# A nanobody interface with a Skermanella HPF/RaiA protein

The target was the HPF/RaiA family ribosome-associated protein from Skermanella.

Target sequence: MIKIEITLSTARLNADRAWDDQFDPVDYAHKLEGRLRPRLEHVVVRTTALGHDHNVDIILPDKAADRQDMTDMLARRIVEAVRSFHQEAPGTVSRLPPRRFQGTG

Starting nanobody, numbered sequentially: QVQLVESGGGSVQAGGSLRLSCAASGNRFGLIYVGWFRQGPGKEREGVASIDYLLDKTYYTDSVKGRFTISQDNAKNTIYLQMNSLKPEDTAMYFCAGKGLGTSSSSGLGSMRYWGRGTQVTVSS

Here is the predicted structure of the unmutated complex.
Amino acid sequence: MIKIEITLSTARLNADRAWDDQFDPVDYAHKLEGRLRPRLEHVVVRTTALGHDHNVDIILPDKAADRQDMTDMLARRIVEAVRSFHQEAPGTVSRLPPRRFQGTG
Amino acid sequence: QVQLVESGGGSVQAGGSLRLSCAASGNRFGLIYVGWFRQGPGKEREGVASIDYLLDKTYYTDSVKGRFTISQDNAKNTIYLQMNSLKPEDTAMYFCAGKGLGTSSSSGLGSMRYWGRGTQVTVSS
Repeated sequence: MIKIEITLSTARLNADRAWDDQFDPVDYAHKLEGRLRPRLEHVVVRTTALGHDHNVDIILPDKAADRQDMTDMLARRIVEAVRSFHQEAPGTVSRLPPRRFQGTG
Repeated sequence: QVQLVESGGGSVQAGGSLRLSCAASGNRFGLIYVGWFRQGPGKEREGVASIDYLLDKTYYTDSVKGRFTISQDNAKNTIYLQMNSLKPEDTAMYFCAGKGLGTSSSSGLGSMRYWGRGTQVTVSS
């Protein structure tokens, strides 16, 4: 069984977005995961505030043949699918409340 | 595995231009980031420009915006850094770096970070 774990950096996700137009990272991950699962079974998407890098782990079955070719194919599909989703994210993904909202009561 | 080899460094006068190249070999489809880092004399290494393949975006540190351009040629598996309007402050060893996908049997391997050996850029007044 192929498993795919994608961890997105919240810093990278929102790097060029305005303070009042920040993607909700939890909603982003949830919706991206839903987009990926019809084609990439057993995919999990998470976000992290730790660090500045994304991670993608591909876990192949112990007896999988052609492991390098499989990894290359999956990497291409993952990158293409995430890029396609990200282009749609402004109209799809919920936003965080503005940060000053907590300070102005 | 991915191997990264930089070229195109050298000496140039302030205001000049250079183009750095980073040739990638091996499993290039496994990269989720590629970019340029630099380390000046007595300074810590800093990011300069990068391509985020997952989010299809480029990023630049503020001190190079408008002067440097990162690009790629997928047919040649090469990433470029076009450096225009160079300043003495840009003097540094420039490194190509990438972050890739990992695989393992039954337990994930995290993505690995790959580094080139660097190419020297020296900008004189």

All structures and binding outcomes were predicted from models of the interface, and none was measured.

## Contacts with the target's helices and strand

The predicted effect of the CDR1 swap F29S on binding was neutral. Phe29 had rested against the target's helical Arg76, whereas serine only grazed target Asp72, Ala75 and Arg76. The ring appeared dispensable, and the starting design remained the parent sequence.

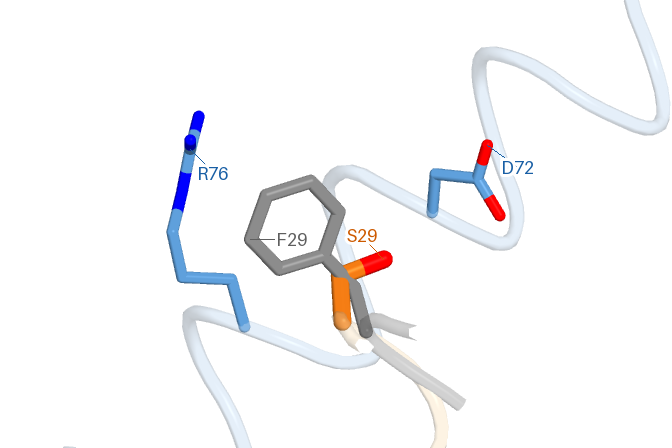
F29S beside target Asp72 and Arg76, with the old side chain gray, the new one orange and target residues blue. Here and below, any dashes link polar atoms that lie close in one sampled model; the text goes by what most predictions agree on, which may be fewer bonds.

G102R, in CDR3, was a predicted gain for binding. Gly102 had formed backbone hydrogen bonds with Val56 and Ile58 of a target strand. Arginine kept these and added packing and a salt bridge with target Asp57, which probably outweighed a hydrogen bond lost at binder Ser111. The swap entered the parent sequence.

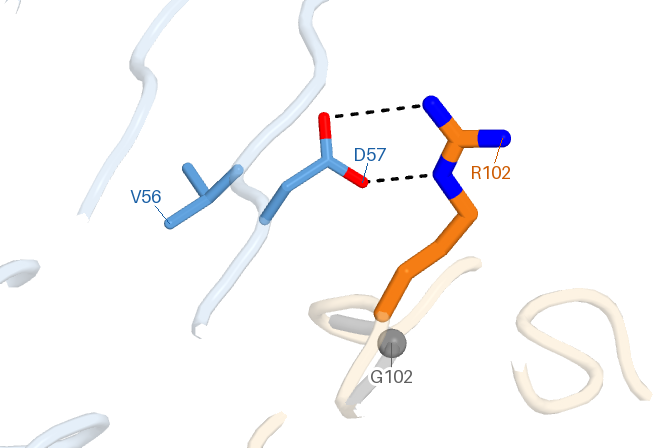
G102R with target Val56 and Asp57.

## CDR2 around target His54

The variant combining F29S, D52G and L54Y was predicted to bind far less strongly than the parent sequence. Binder Asp52 had hydrogen-bonded to target His54, while binder Leu54 lay against target His54, Val79 and Val82. The variant could not be placed reliably and was discarded. Since F29S had been tolerated earlier, suspicion fell on the CDR2 swaps, without distinguishing between them.

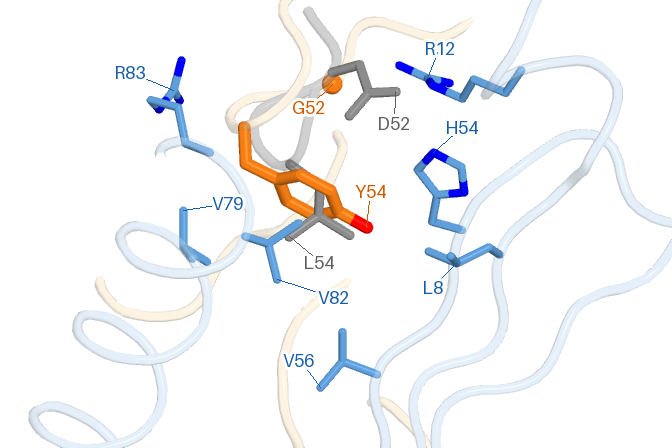
L54Y and D52G near target Arg12, His54, Val79 and Val82.

The L54R variant, set against the parent sequence, was a far weaker binder in the models. No dependable pose emerged, but the target valines that had met leucine were plausibly a poor environment for a long, charged side chain. Leu54 was retained.

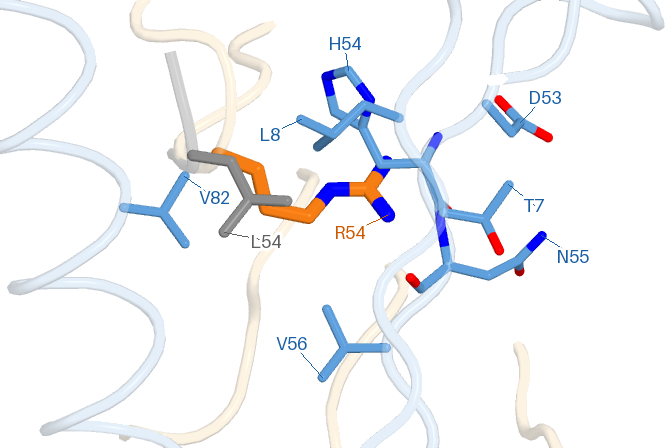
L54R, laid onto the earlier design's pose, near target His54, Val56 and Val82.

The computed effect of D52N on binding was strongly negative. Asparagine nearly matches aspartate in shape but lacks its charge, suggesting that the hydrogen bond to target His54 benefited from a carboxylate. The variant's placement was too uncertain to confirm this, and Asp52 stayed.

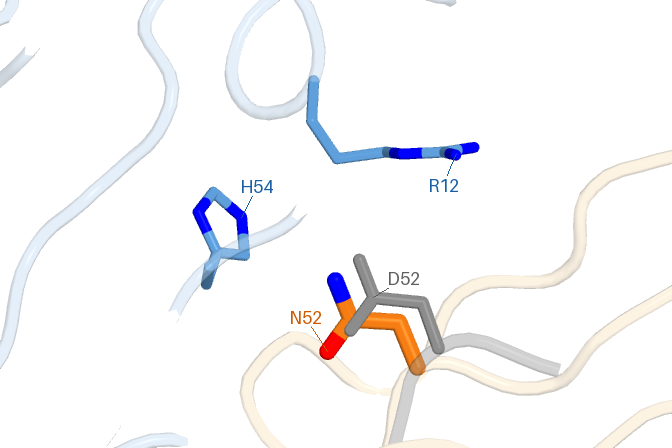
D52N with target Arg12 and His54.

## Packing by CDR3 and CDR1

L101I was a modelled gain for binding and was carried forward. Like leucine, isoleucine sat against target Val56, Ile58 and Ala75, between strand and helix, while binder Thr103 and Ser105 gained contact with target Leu60. Branching nearer the backbone may have favored an extended CDR3, although the unchanged partners of position 101 left the cause uncertain.

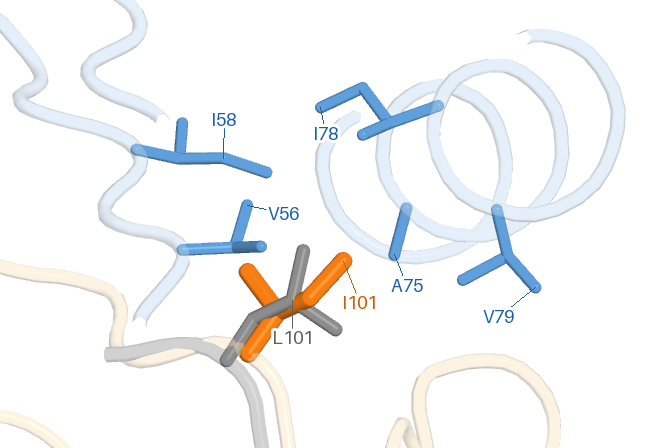
L101I among target Val56, Ile58, Ala75, Ile78 and Val79.

The F29W variant was expected to bind about as strongly as the parent sequence. Phenylalanine had touched target Thr71 and Arg76 in this background, and tryptophan kept only Arg76. The larger ring offered no evident advantage and was not adopted.

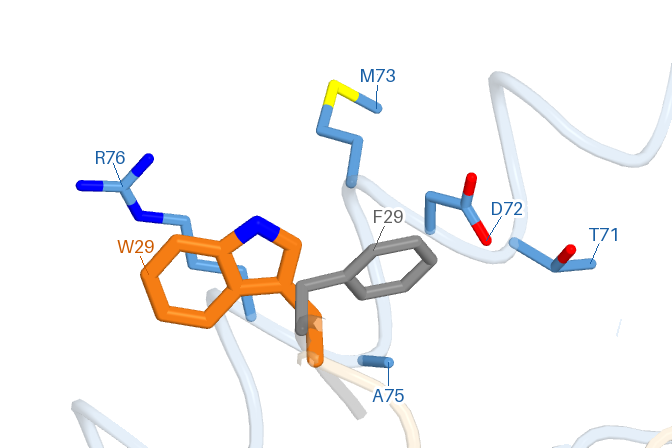
F29W beside target Thr71, Asp72 and Arg76.

The variant carrying T103V, S106P and M112F, set against the parent sequence, was a stronger predicted binder. Val103 kept threonine's contact with target Leu60 and added Thr71, consistent with a methyl group suiting this site better than a hydroxyl. Pro106 exchanged serine's hydrogen bond to target Asp62 for packing against Pro61 and Asp62. Met112 had only brushed target Asn55, and Phe112 found no lasting partner. No swap could be credited separately, and all three joined the parent sequence.

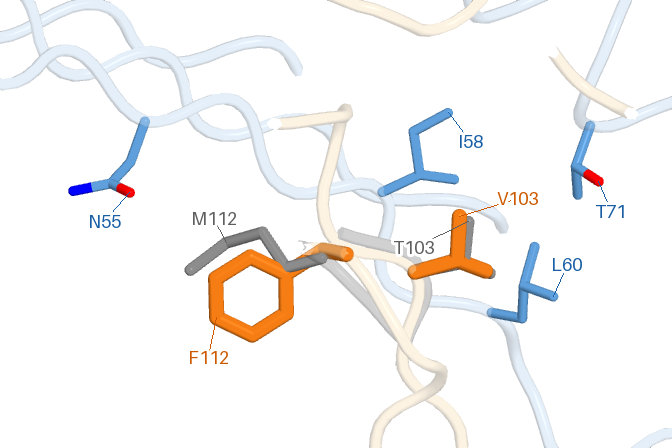
T103V and M112F with target Asn55, Ile58, Leu60 and Thr71.

## The polar stretch from target Asp53 to Asp57

The predicted effect of R102E on binding was strongly negative. Glutamate preserved the backbone hydrogen bonds to target Val56 and Ile58, but replaced the salt bridge to Asp57 with a nearby like charge. Repulsion was the likely cause, mirroring the earlier benefit of arginine, which was kept.

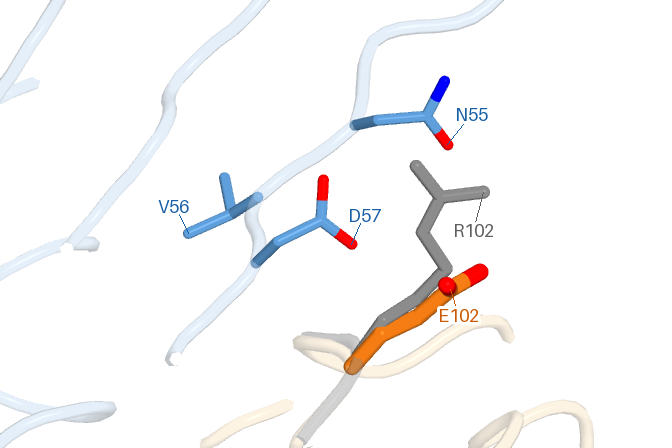
R102E with target Asn55, Val56 and Asp57.

K99N, also in CDR3, was a computed loss for binding. Lys99 had made a salt bridge with target Asp53 and hydrogen bonds to target Asn55 and the His54 backbone. The shorter, uncharged asparagine scarcely reached Asp53, and binder Tyr33 also lost its hold on His54. Lysine, which seemed to support this network, remained.

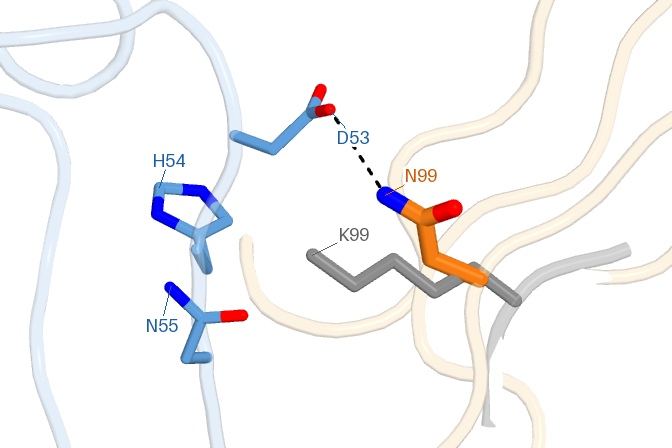
K99N with target Asp53, His54 and Asn55.

The variant with I32F, Y33L and D52E was predicted to bind less strongly than the parent sequence and was dropped. In CDR1, Phe32 added target Val56 to isoleucine's contact with His54, but Leu33 lost tyrosine's packing against that histidine and its hydrogen bond to the backbone. Glu52 touched target His54 without aspartate's hydrogen bond. The lost polar contacts may have outweighed the new packing, although the swaps were not separated.

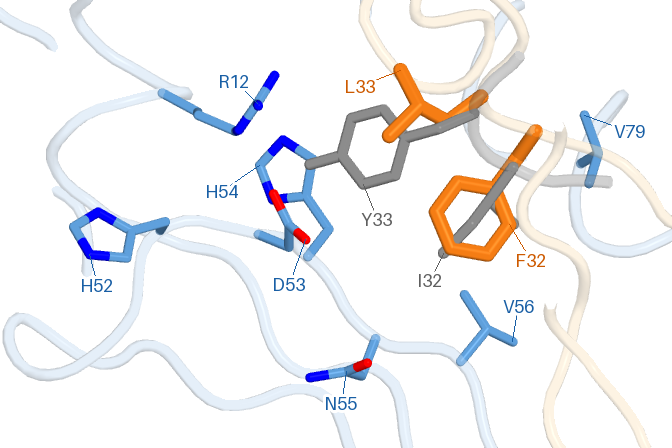
I32F and Y33L near target Asp53, His54, Asn55 and Val56.

## Side chains across the three loops

The F29S variant, set against the updated parent sequence, was again an equivalent binder in the models. This time serine, like phenylalanine, lay against target Arg76. The position seemed indifferent to side-chain size, and Phe29 was left in place.

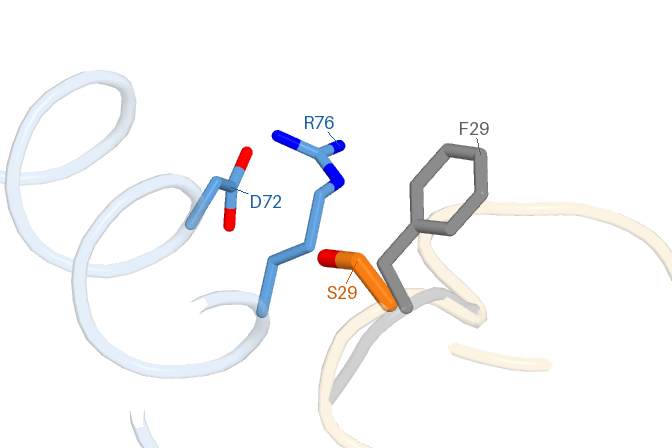
F29S with target Asp72 and Arg76.

The modelled effect of S104Y on binding was neutral. Tyrosine added packing against target Asp57 and Ile59 while preserving serine's backbone hydrogen bonds with target Ile58 and Leu60. This CDR3 position probably contributed mainly through its backbone, and serine was kept.

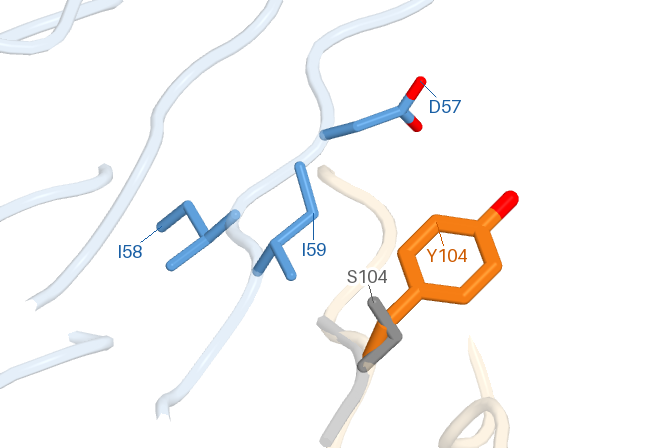
S104Y with target Asp57, Ile58 and Ile59.

D52Q was a predicted loss for binding and was set aside. Glutamine still hydrogen-bonded to target His54 and also leaned against it, but binder Tyr33 lost contact with that histidine, as did binder Leu55 with target Arg12. Alongside the other swaps at position 52, this suggested that both aspartate's charge and its compactness mattered.

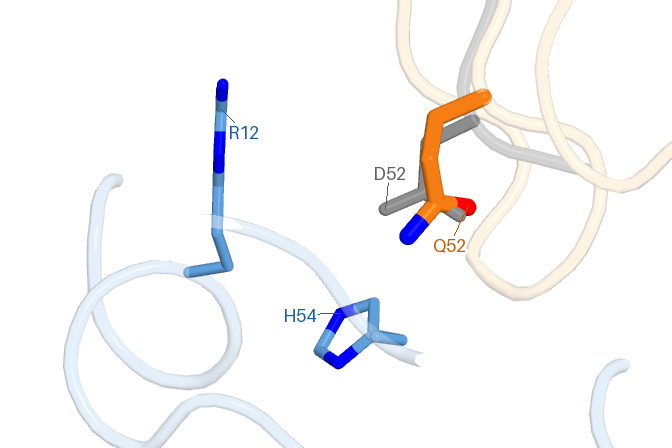
D52Q with target Arg12 and His54.

The G30N variant was expected to bind about as strongly as the parent sequence. Glycine had only skimmed target Ala75, whereas asparagine hydrogen-bonded to target Asp72. The new CDR1 bond may merely have replaced bonds to water, and the swap was not retained.

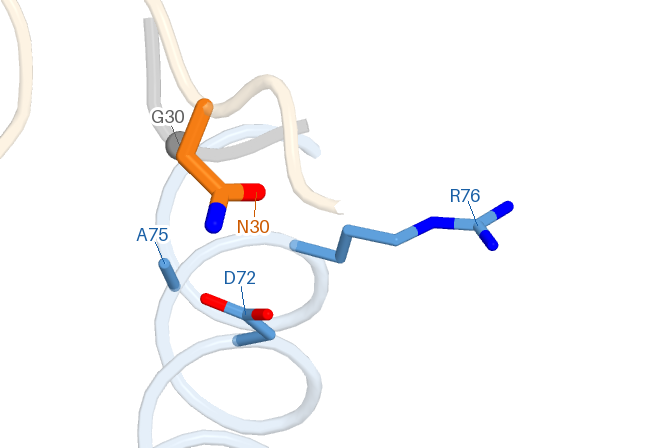
G30N beside target Asp72, Ala75 and Arg76.

The variant combining K99R, R102L and S104A, set against the parent sequence, was a weaker predicted binder and was not kept. Arg99 preserved lysine's links to target Asp53 and Asn55 but not to the His54 backbone. Leu102 touched target Asp57 without a salt bridge, while both it and Ala104 maintained their backbone pairing. Losing the charge at position 102 was a plausible cause, though it was not isolated.

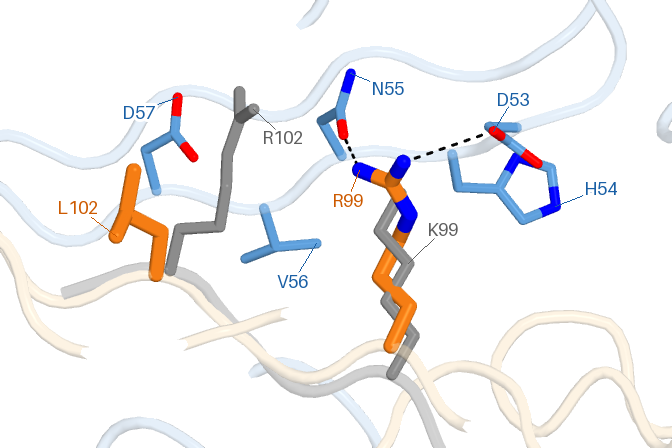
R102L and K99R with target Asp53, His54, Asn55 and Asp57.

## The interface as a whole

The best design carried L101I, G102R, T103V, S106P and M112F, all in CDR3. It was predicted to bind far more strongly than the starting nanobody, through a confidently modelled interface.

Final sequence: QVQLVESGGGSVQAGGSLRLSCAASGNRFGLIYVGWFRQGPGKEREGVASIDYLLDKTYYTDSVKGRFTISQDNAKNTIYLQMNSLKPEDTAMYFCAGKGIRVSSPSGLGSFRYWGRGTQVTVSS

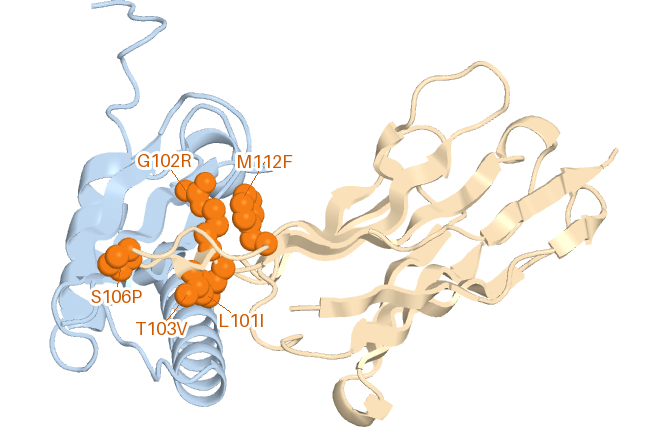
The final complex, with the target pale blue, the binder pale orange and side chains that differ from the start as orange spheres.

The predictions favored a CDR3 that paired its backbone at positions 102 and 104 with target Val56, Ile58 and Leu60, and that offered long, positive side chains, Lys99 and Arg102, to target Asp53 and Asp57, respectively. Beside these, they preferred isoleucine to leucine at hydrophobic position 101, and supported Val103, Pro106 and Phe112 only as a group. Around target His54, they favored the binder's short, acidic Asp52, nonpolar Leu54 and, less certainly, Tyr33.

The models argued against an acid at binder position 102, a short neutral residue at 99, arginine at 54 and either amide at 52. Resizing residue 29 or adding side-chain contacts at 30 and 104 left predicted binding essentially unchanged.